# Side-chain replacements in a minibinder against a DUF2299 protein

The target was a DUF2299 domain-containing protein from the TACK group, possibly just one domain of it.

Target sequence: MAIIKLLLSILDKEGFTLIGFYPPGELSEEVKKLVVKAFPMSASGGEIVKFKQMDLNFVGCTLRLTGEKPRQGIASLVAITDDEREVSRVESGILKVAESISSSDMTAERLRDLLPDVFKFLSAYRVKEGEVEGKDKGALDKAVERGRGFF

Starting binder: PTEEDEREADELIEQAARKAFRLRRRLEREGGLTPELERMARELRAFVRRWRRGELSYKEKMKLLADANLLIYDVEDALAEVERERRRRQ

A model of the two together, with the target as the first chain:
Amino acid sequence: MAIIKLLLSILDKEGFTLIGFYPPGELSEEVKKLVVKAFPMSASGGEIVKFKQMDLNFVGCTLRLTGEKPRQGIASLVAITDDEREVSRVESGILKVAESISSSDMTAERLRDLLPDVFKFLSAYRVKEGEVEGKDKGALDKAVERGRGFF
Amino acid sequence: PTEEDEREADELIEQAARKAFRLRRRLEREGGLTPELERMARELRAFVRRWRRGELSYKEKMKLLADANLLIYDVEDALAEVERERRRRQ
Repeated sequence: MAIIKLLLSILDKEGFTLIGFYPPGELSEEVKKLVVKAFPMSASGGEIVKFKQMDLNFVGCTLRLTGEKPRQGIASLVAITDDEREVSRVESGILKVAESISSSDMTAERLRDLLPDVFKFLSAYRVKEGEVEGKDKGALDKAVERGRGFF
Repeated sequence: PTEEDEREADELIEQAARKAFRLRRRLEREGGLTPELERMARELRAFVRRWRRGELSYKEKMKLLADANLLIYDVEDALAEVERERRRRQ
């Protein structure tokens, strides 16, 4: 399973901003320009983002962060994979992440701090004949709780 | 910005404008509008009119696009809430 990068972007009154990514390292200017595409017109909270560019597959969803005041902004969490066959699996994993995030008072800053845990979850995530292994989801839920820390 | 950047911005704003037009008509057609929903309908119309007047710099286009996306998402959330209330009512 080859998720290469995880991107976190936000759309608010200041515009479109890439606020974090994981793993750390360099991010090409071409990828940074794609931040606008992380917010498709058909999207609302929980809507799927999918597109292909530069021989890479971008799979994610938009998120309405409940730790933010209503109408302050929308986040978008996008995973990049170079294997087209992984798109469906990554999509399913992203939706599970969205479920975990929507059940907590998440802020953009907190979600940015959780990118390593989200990346680990998505990298290990498997779909098994229409069912997801609950153990991996439980670990993600605990990471979300710990990401708030003694929070 | 490159000519490709301008073309992409134009495409995205045009998509937003078409969706804004449809959402505004839906808000006005459905009736039962609260003052908030009526304000949203006016904002959608203002966005479409602003885009169609033209003469926007690239920076102005990007700001318009971001504002339009936020408005569209808010309108969709509001409409989803109206639909949920309708279904909960017996």

All structures and outcomes here were predicted by computer, with nothing measured in a lab.

## 1. Q15V

Binder Gln15, in helix 1, had no steady contact with the target. With valine there, the variant underperformed the starting design badly in silico and could not be placed reliably on the target. No lost contact explains this, though valine's β-branched side chain may have weakened the helix.

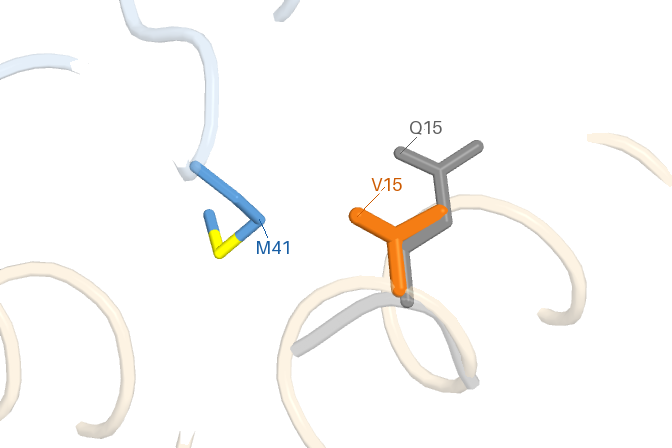
Q15V laid onto the earlier pose near target Met41, with the old side chain gray, the new one orange and the target blue. These views use one predicted model apiece and draw its polar contacts as dashes; a bond that most other predictions lack is treated as absent in the text.

## 2. R49E

This replacement reversed the charge of binder Arg49, a helix 2 residue with no lasting target contact. The variant roughly matched the running best in silico and was not kept. Glu49 also stayed clear of the target, which probably explains the indifference.

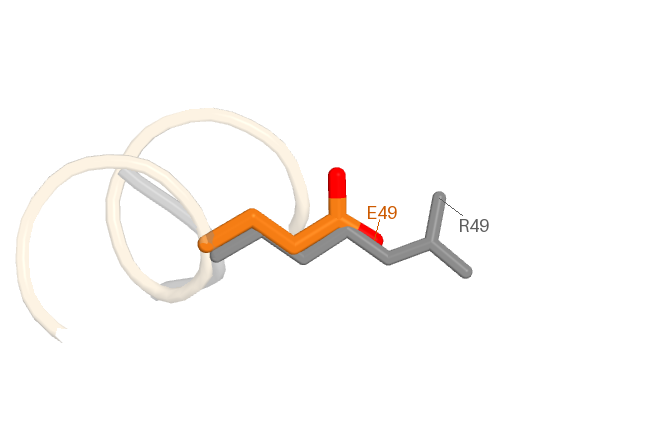
R49E, with no target residue near enough to draw.

## 3. L12Q+K19Y+L70Y

In binder helix 1, Leu12 grazed target Val36, while Lys19 lay against target Met41 and hydrogen-bonded to its backbone. Leu70 in helix 3 rested on target Leu11 and Asp12. In silico, the combination underperformed by a wide margin. No dependable pose emerged. Losing the hydrogen bond or crowding the interface with rings could have contributed, but neither effect was isolated.

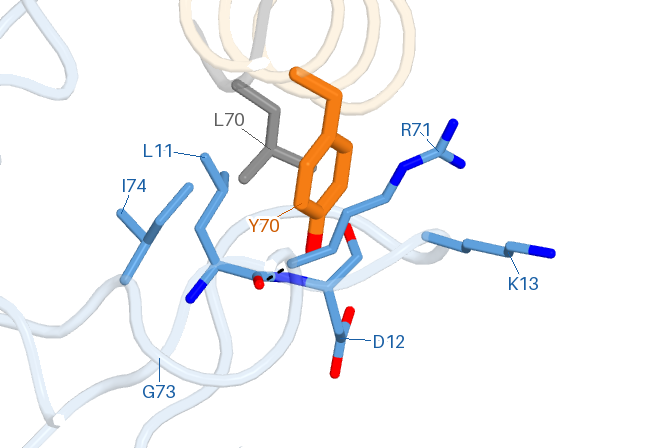
L70Y beside target Leu11, Asp12, Lys13 and Arg71.

## 4. Y73L

Binder Tyr73, in helix 3, touched target Ala43 and Ile74 and hydrogen-bonded to the backbone of target Pro40. Leucine underperformed it in silico. Leu73 kept both nonpolar contacts but lost the hydrogen bond, and it probably filled the site less well than an aromatic ring.

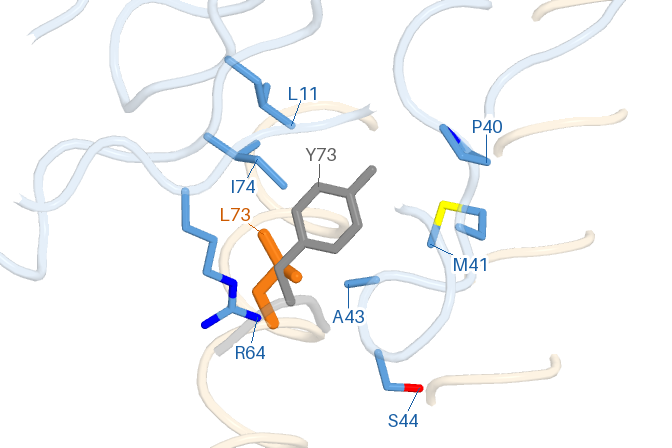
Y73L among target Pro40, Ala43 and Ile74.

## 5. L65Y+A66Q+D77R

Along binder helix 3, Leu65 met target Phe16, Ala66 sat against target Gly15 and Phe16, and Asp77 formed a salt bridge with target Arg64. This variant underperformed severely in silico, and its placement was uncertain. Larger side chains may not have fitted beside Phe16, and Arg77 would be expected to repel Arg64.

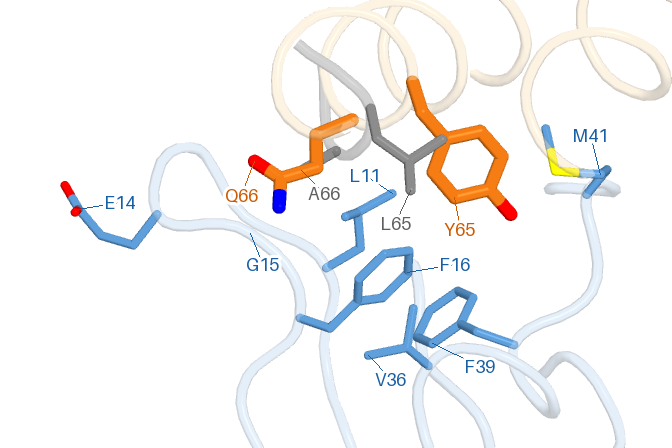
L65Y+A66Q near target Gly15, Phe16 and Val36.

## 6. N69R+V75L+Q90R

Binder Asn69, in helix 3, contacted target Leu11 and Met41. Val75 in that helix and Gln90 at the binder's tail had no steady target partners. The result in silico was about level with the running best, which stayed in place.

Arg69 preserved the old contacts and hydrogen-bonded to the backbone of target Phe39, while binder Glu76 gained a hydrogen bond to target Ser42. Position 69 apparently had room for a longer side chain, although the extra bonds brought no clear net benefit.

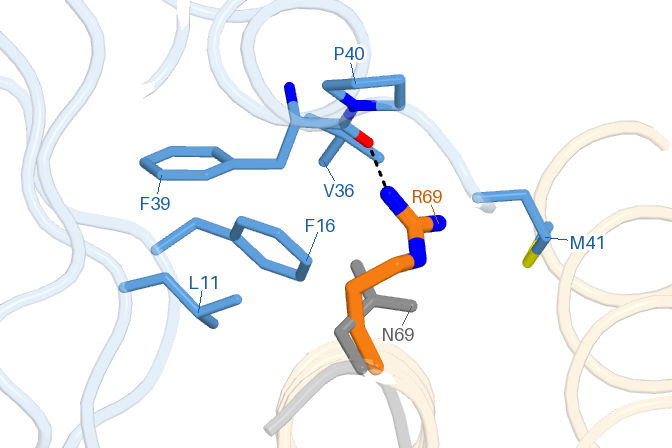
N69R beside target Leu11, Phe39 and Met41.

## 7. Q15V+A16M+Y73R

Binder Gln15 had no regular partner, its helix 1 neighbor Ala16 touched target Met41, and Tyr73 engaged target Pro40, Ala43 and Ile74. Together the replacements greatly underperformed in silico, leaving no trustworthy pose. Q15V had done the same alone, so this said little about the other two.

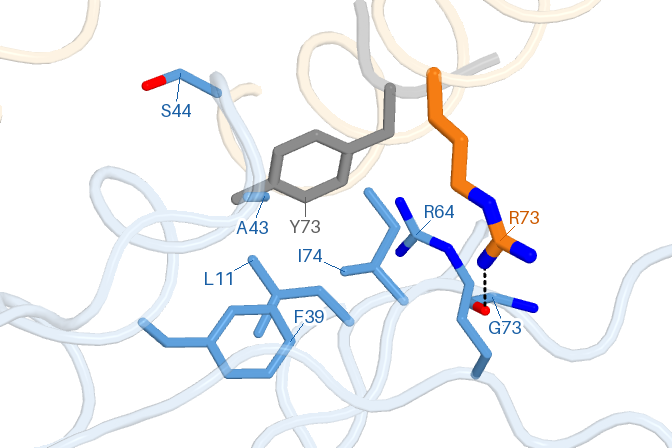
Y73R near target Leu11, Ala43, Arg64 and Ile74.

## 8. E36Y+L70R+Y73F

Binder Glu36, in helix 2, made no steady target contact. Leu70 covered target Leu11 and Asp12, and Tyr73 occupied its site by target Pro40, Ala43 and Ile74. The variant underperformed heavily in silico.

Tyr36 hydrogen-bonded to target Arg71. Arg70 met target Ile74 and the Gln72 backbone, but also pressed against the like-charged Arg71. Phe73 touched target Leu11, Ser42, Ala43, Thr62 and Ile74, and its backbone hydrogen-bonded to Arg64. Meanwhile, binder Asn69 lost its packing and Asp77 its salt bridge. This suggested an unfavorably shifted interface, with no single replacement clearly responsible.

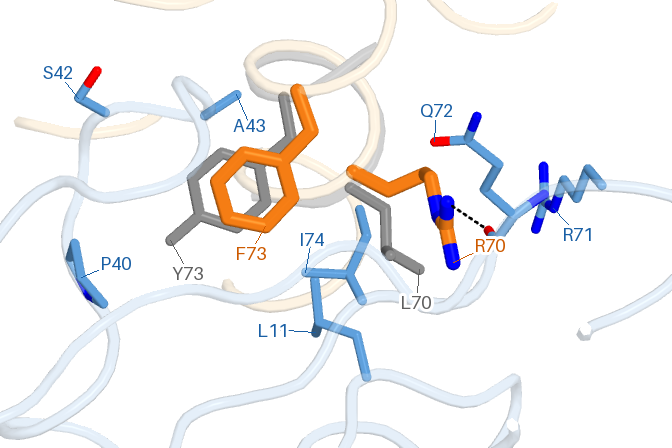
L70R+Y73F among target Leu11, Ala43, Arg71 and Ile74.

## 9. A16S

Binder Ala16 rested its methyl group on target Met41. Serine outperformed it in silico, and this variant displaced the starting design as the running best.

Ser16 itself only brushed Met41. Elsewhere, binder Leu12, Arg22 and Tyr73 gained packing against target Val36, Ala43 and Met41, respectively, while binder Asn69 left target Leu11. The benefit may have come from a resettling of the helices, since serine's own contact did not explain it.

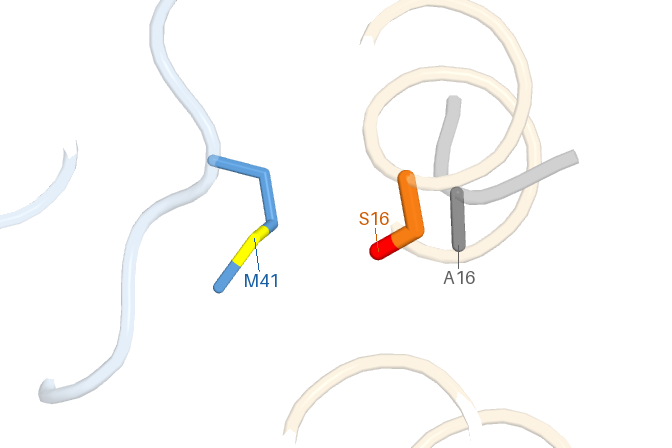
A16S next to target Met41.

## 10. Q15K

In the new running best, binder Gln15 lightly touched target Met41. The lysine variant underperformed in silico. Lys15 packed more fully against Met41, but binder Leu70 lost contact with target Lys13, and binder Asp77 lost a salt bridge to target Arg71. Those helix 3 losses may have outweighed the local gain.

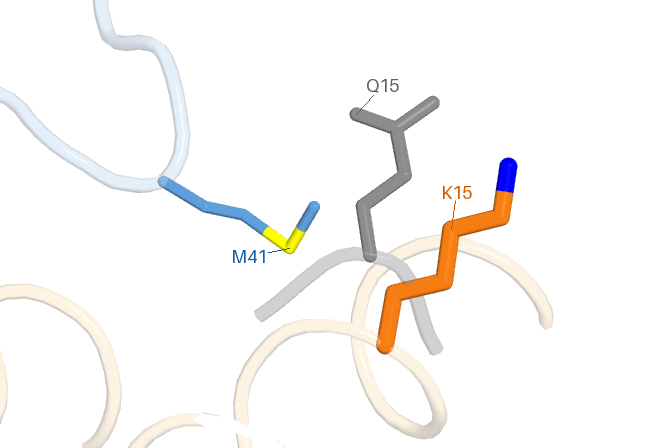
Q15K alongside target Met41.

## 11. E8I

Binder Glu8, in helix 1, formed a salt bridge with target Lys37. In silico, isoleucine underperformed there. Ile8 still lay against Lys37 but could not pair with its charge, a likely cost in this pose. Binder Asp74 gained contact with target Arg71, while binder Arg22, Leu70 and Asp77 lost their links to target Ala43, Lys13 and Arg71, respectively.

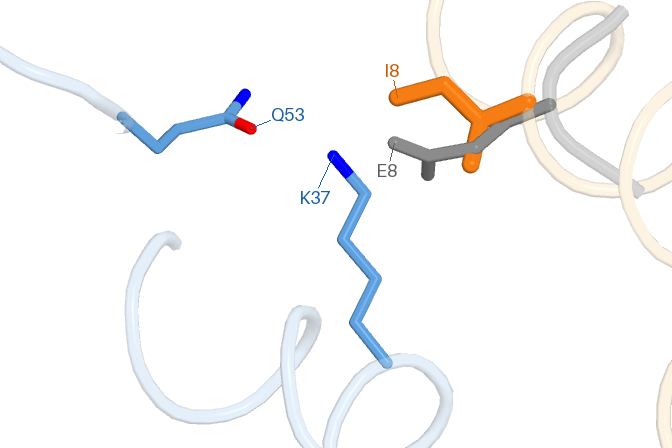
E8I near target Lys37 and Gln53.

## 12. S16A+Y73I+D74E

Binder Ser16 skimmed target Met41, and Tyr73 now nestled among target Leu11, Phe39, Met41 and Ile74. Its helix 3 neighbor Asp74 made a salt bridge with target Arg71. The set underperformed sharply in silico.

Ala16 remained in marginal contact, Ile73 reached only target Ala43 and Ile74, and Glu74 found no stable partner. Binder Lys19 regained its hydrogen bond to the target's Met41 backbone, but binder Leu12, Arg22 and Asn69 lost packing. Removal of both the ring and the salt bridge was a plausible cause.

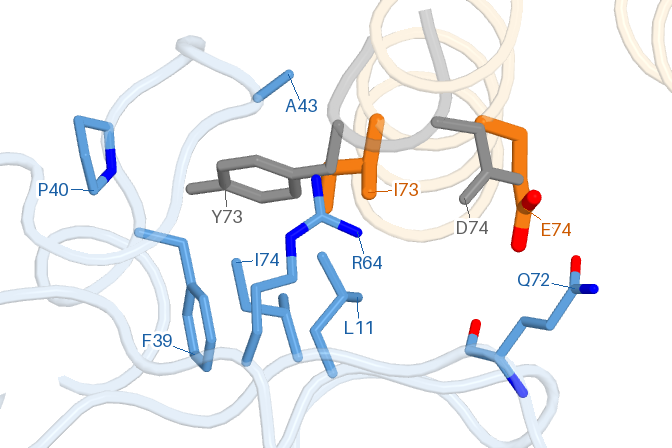
Y73I+D74E near target Leu11, Ala43, Arg64 and Ile74.

## 13. A66G+Y73Q+D77Y

In binder helix 3, Ala66 touched target Phe16, Tyr73 filled its nonpolar site, and Asp77 paired with target Arg64 and Arg71. Replacing all three gave a variant that underperformed drastically in silico, with no convincing pose. Each could have hurt, since glycine destabilizes helices, glutamine suits nonpolar surfaces poorly, and tyrosine lacks aspartate's charge.

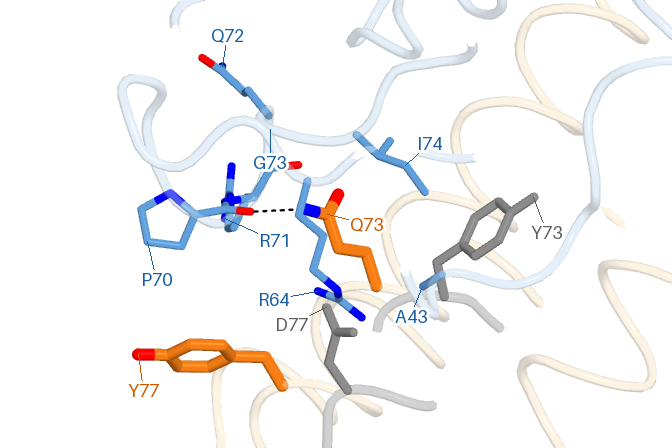
Y73Q+D77Y beside target Ala43, Arg64, Arg71 and Ile74.

## 14. Q15K+S16A+N69Y

Binder Gln15 and Ser16 both grazed target Met41, and Asn69 leaned on it from helix 3. This combination outperformed the running best in silico and was carried forward, undoing A16S.

Tyr69 spread across target Leu11, Phe16, Phe39 and Met41, while Lys15 and Ala16 both settled against Met41. Binder Tyr73 traded target Met41 for Ser42 and Ala43, binder Glu76 reached Ser42, and binder Leu12 and Arg22 lost contacts. Q15K alone had hurt and serine had beaten alanine, so the ring's broad nonpolar coverage was the likeliest contributor, but N69Y was never tested separately.

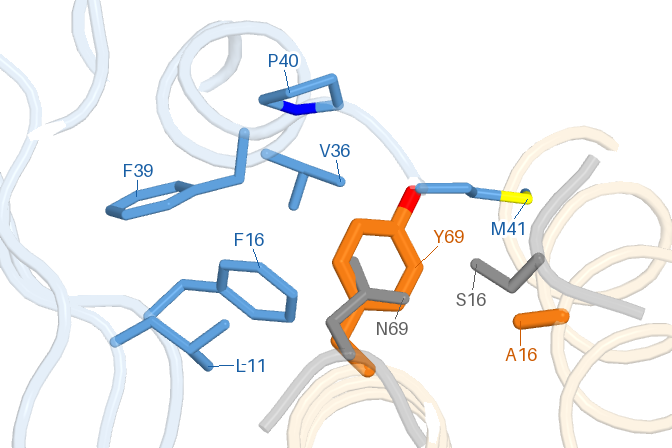
S16A+N69Y among target Leu11, Phe16, Phe39 and Met41.

## 15. E8I+S57N+Y73F

Binder Glu8 by now had no steady target contact, nor did the loop residue Ser57. Tyr73 touched target Leu11, Ser42, Ala43 and Ile74 and hydrogen-bonded to the Pro40 backbone. The variant outperformed in silico, and all three replacements were kept.

Phe73 gave up the hydrogen bond but retained the packing and added target Phe39 and Met41, suggesting that the ring mattered more than the hydroxyl. Ile8 just reached target Leu34, and Asn57 stayed uninvolved. Binder Leu12 gained target Lys37 and Met41, and Tyr69 hydrogen-bonded to the target's Phe39 backbone, while binder Lys63 lost a bond to the target's Lys13 backbone.

E8I may have been tolerated because it no longer broke a salt bridge, and Y73F now came without E36Y+L70R. The individual contributions remained unresolved.

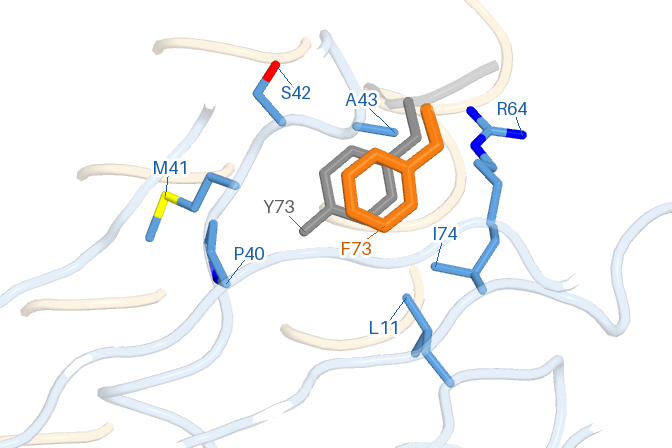
Y73F among target Leu11, Met41, Ser42, Ala43 and Ile74.

## The resulting design

Variant 15 was the overall best and far outperformed the start in silico, differing from it by E8I+Q15K+S57N+N69Y+Y73F.

Final binder: PTEEDERIADELIEKAARKAFRLRRRLEREGGLTPELERMARELRAFVRRWRRGELNYKEKMKLLADAYLLIFDVEDALAEVERERRRRQ

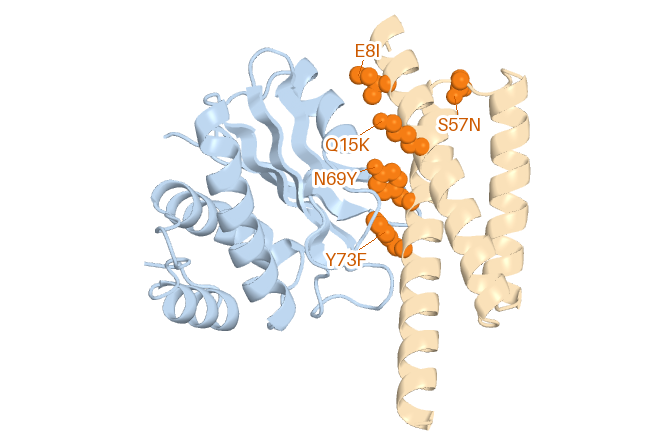
The final complex, with the target pale blue, the binder pale orange and side chains that differ from the start as orange spheres.

## What the predictions favor

The predictions favor aromatic rings at binder positions 69 and 73, with tyrosine and phenylalanine together covering target Leu11, Phe16, Phe39, Met41, Ala43 and Ile74. Binder Met62, Leu65, a small Ala66 and Leu70 extend this nonpolar face of helix 3. Target Met41 is further enclosed by binder Leu12, Lys15, Ile72 and a small residue at 16, while binder Lys19 hydrogen-bonds to its backbone.

Acidic side chains suit the modelled rim. Binder Asp5, Asp74 and Asp77 pair with target Lys33, Arg71 and Arg64, respectively, and binder Glu76 hydrogen-bonds to target Ser42 and the Ala43 backbone.

The predictions argue against valine at binder position 15 and nonaromatic residues at 73. Replacing binder Lys19, Leu65, Ala66, Leu70, Asp74 or Asp77 also looks risky for predicted binding, although that evidence comes only from combined replacements.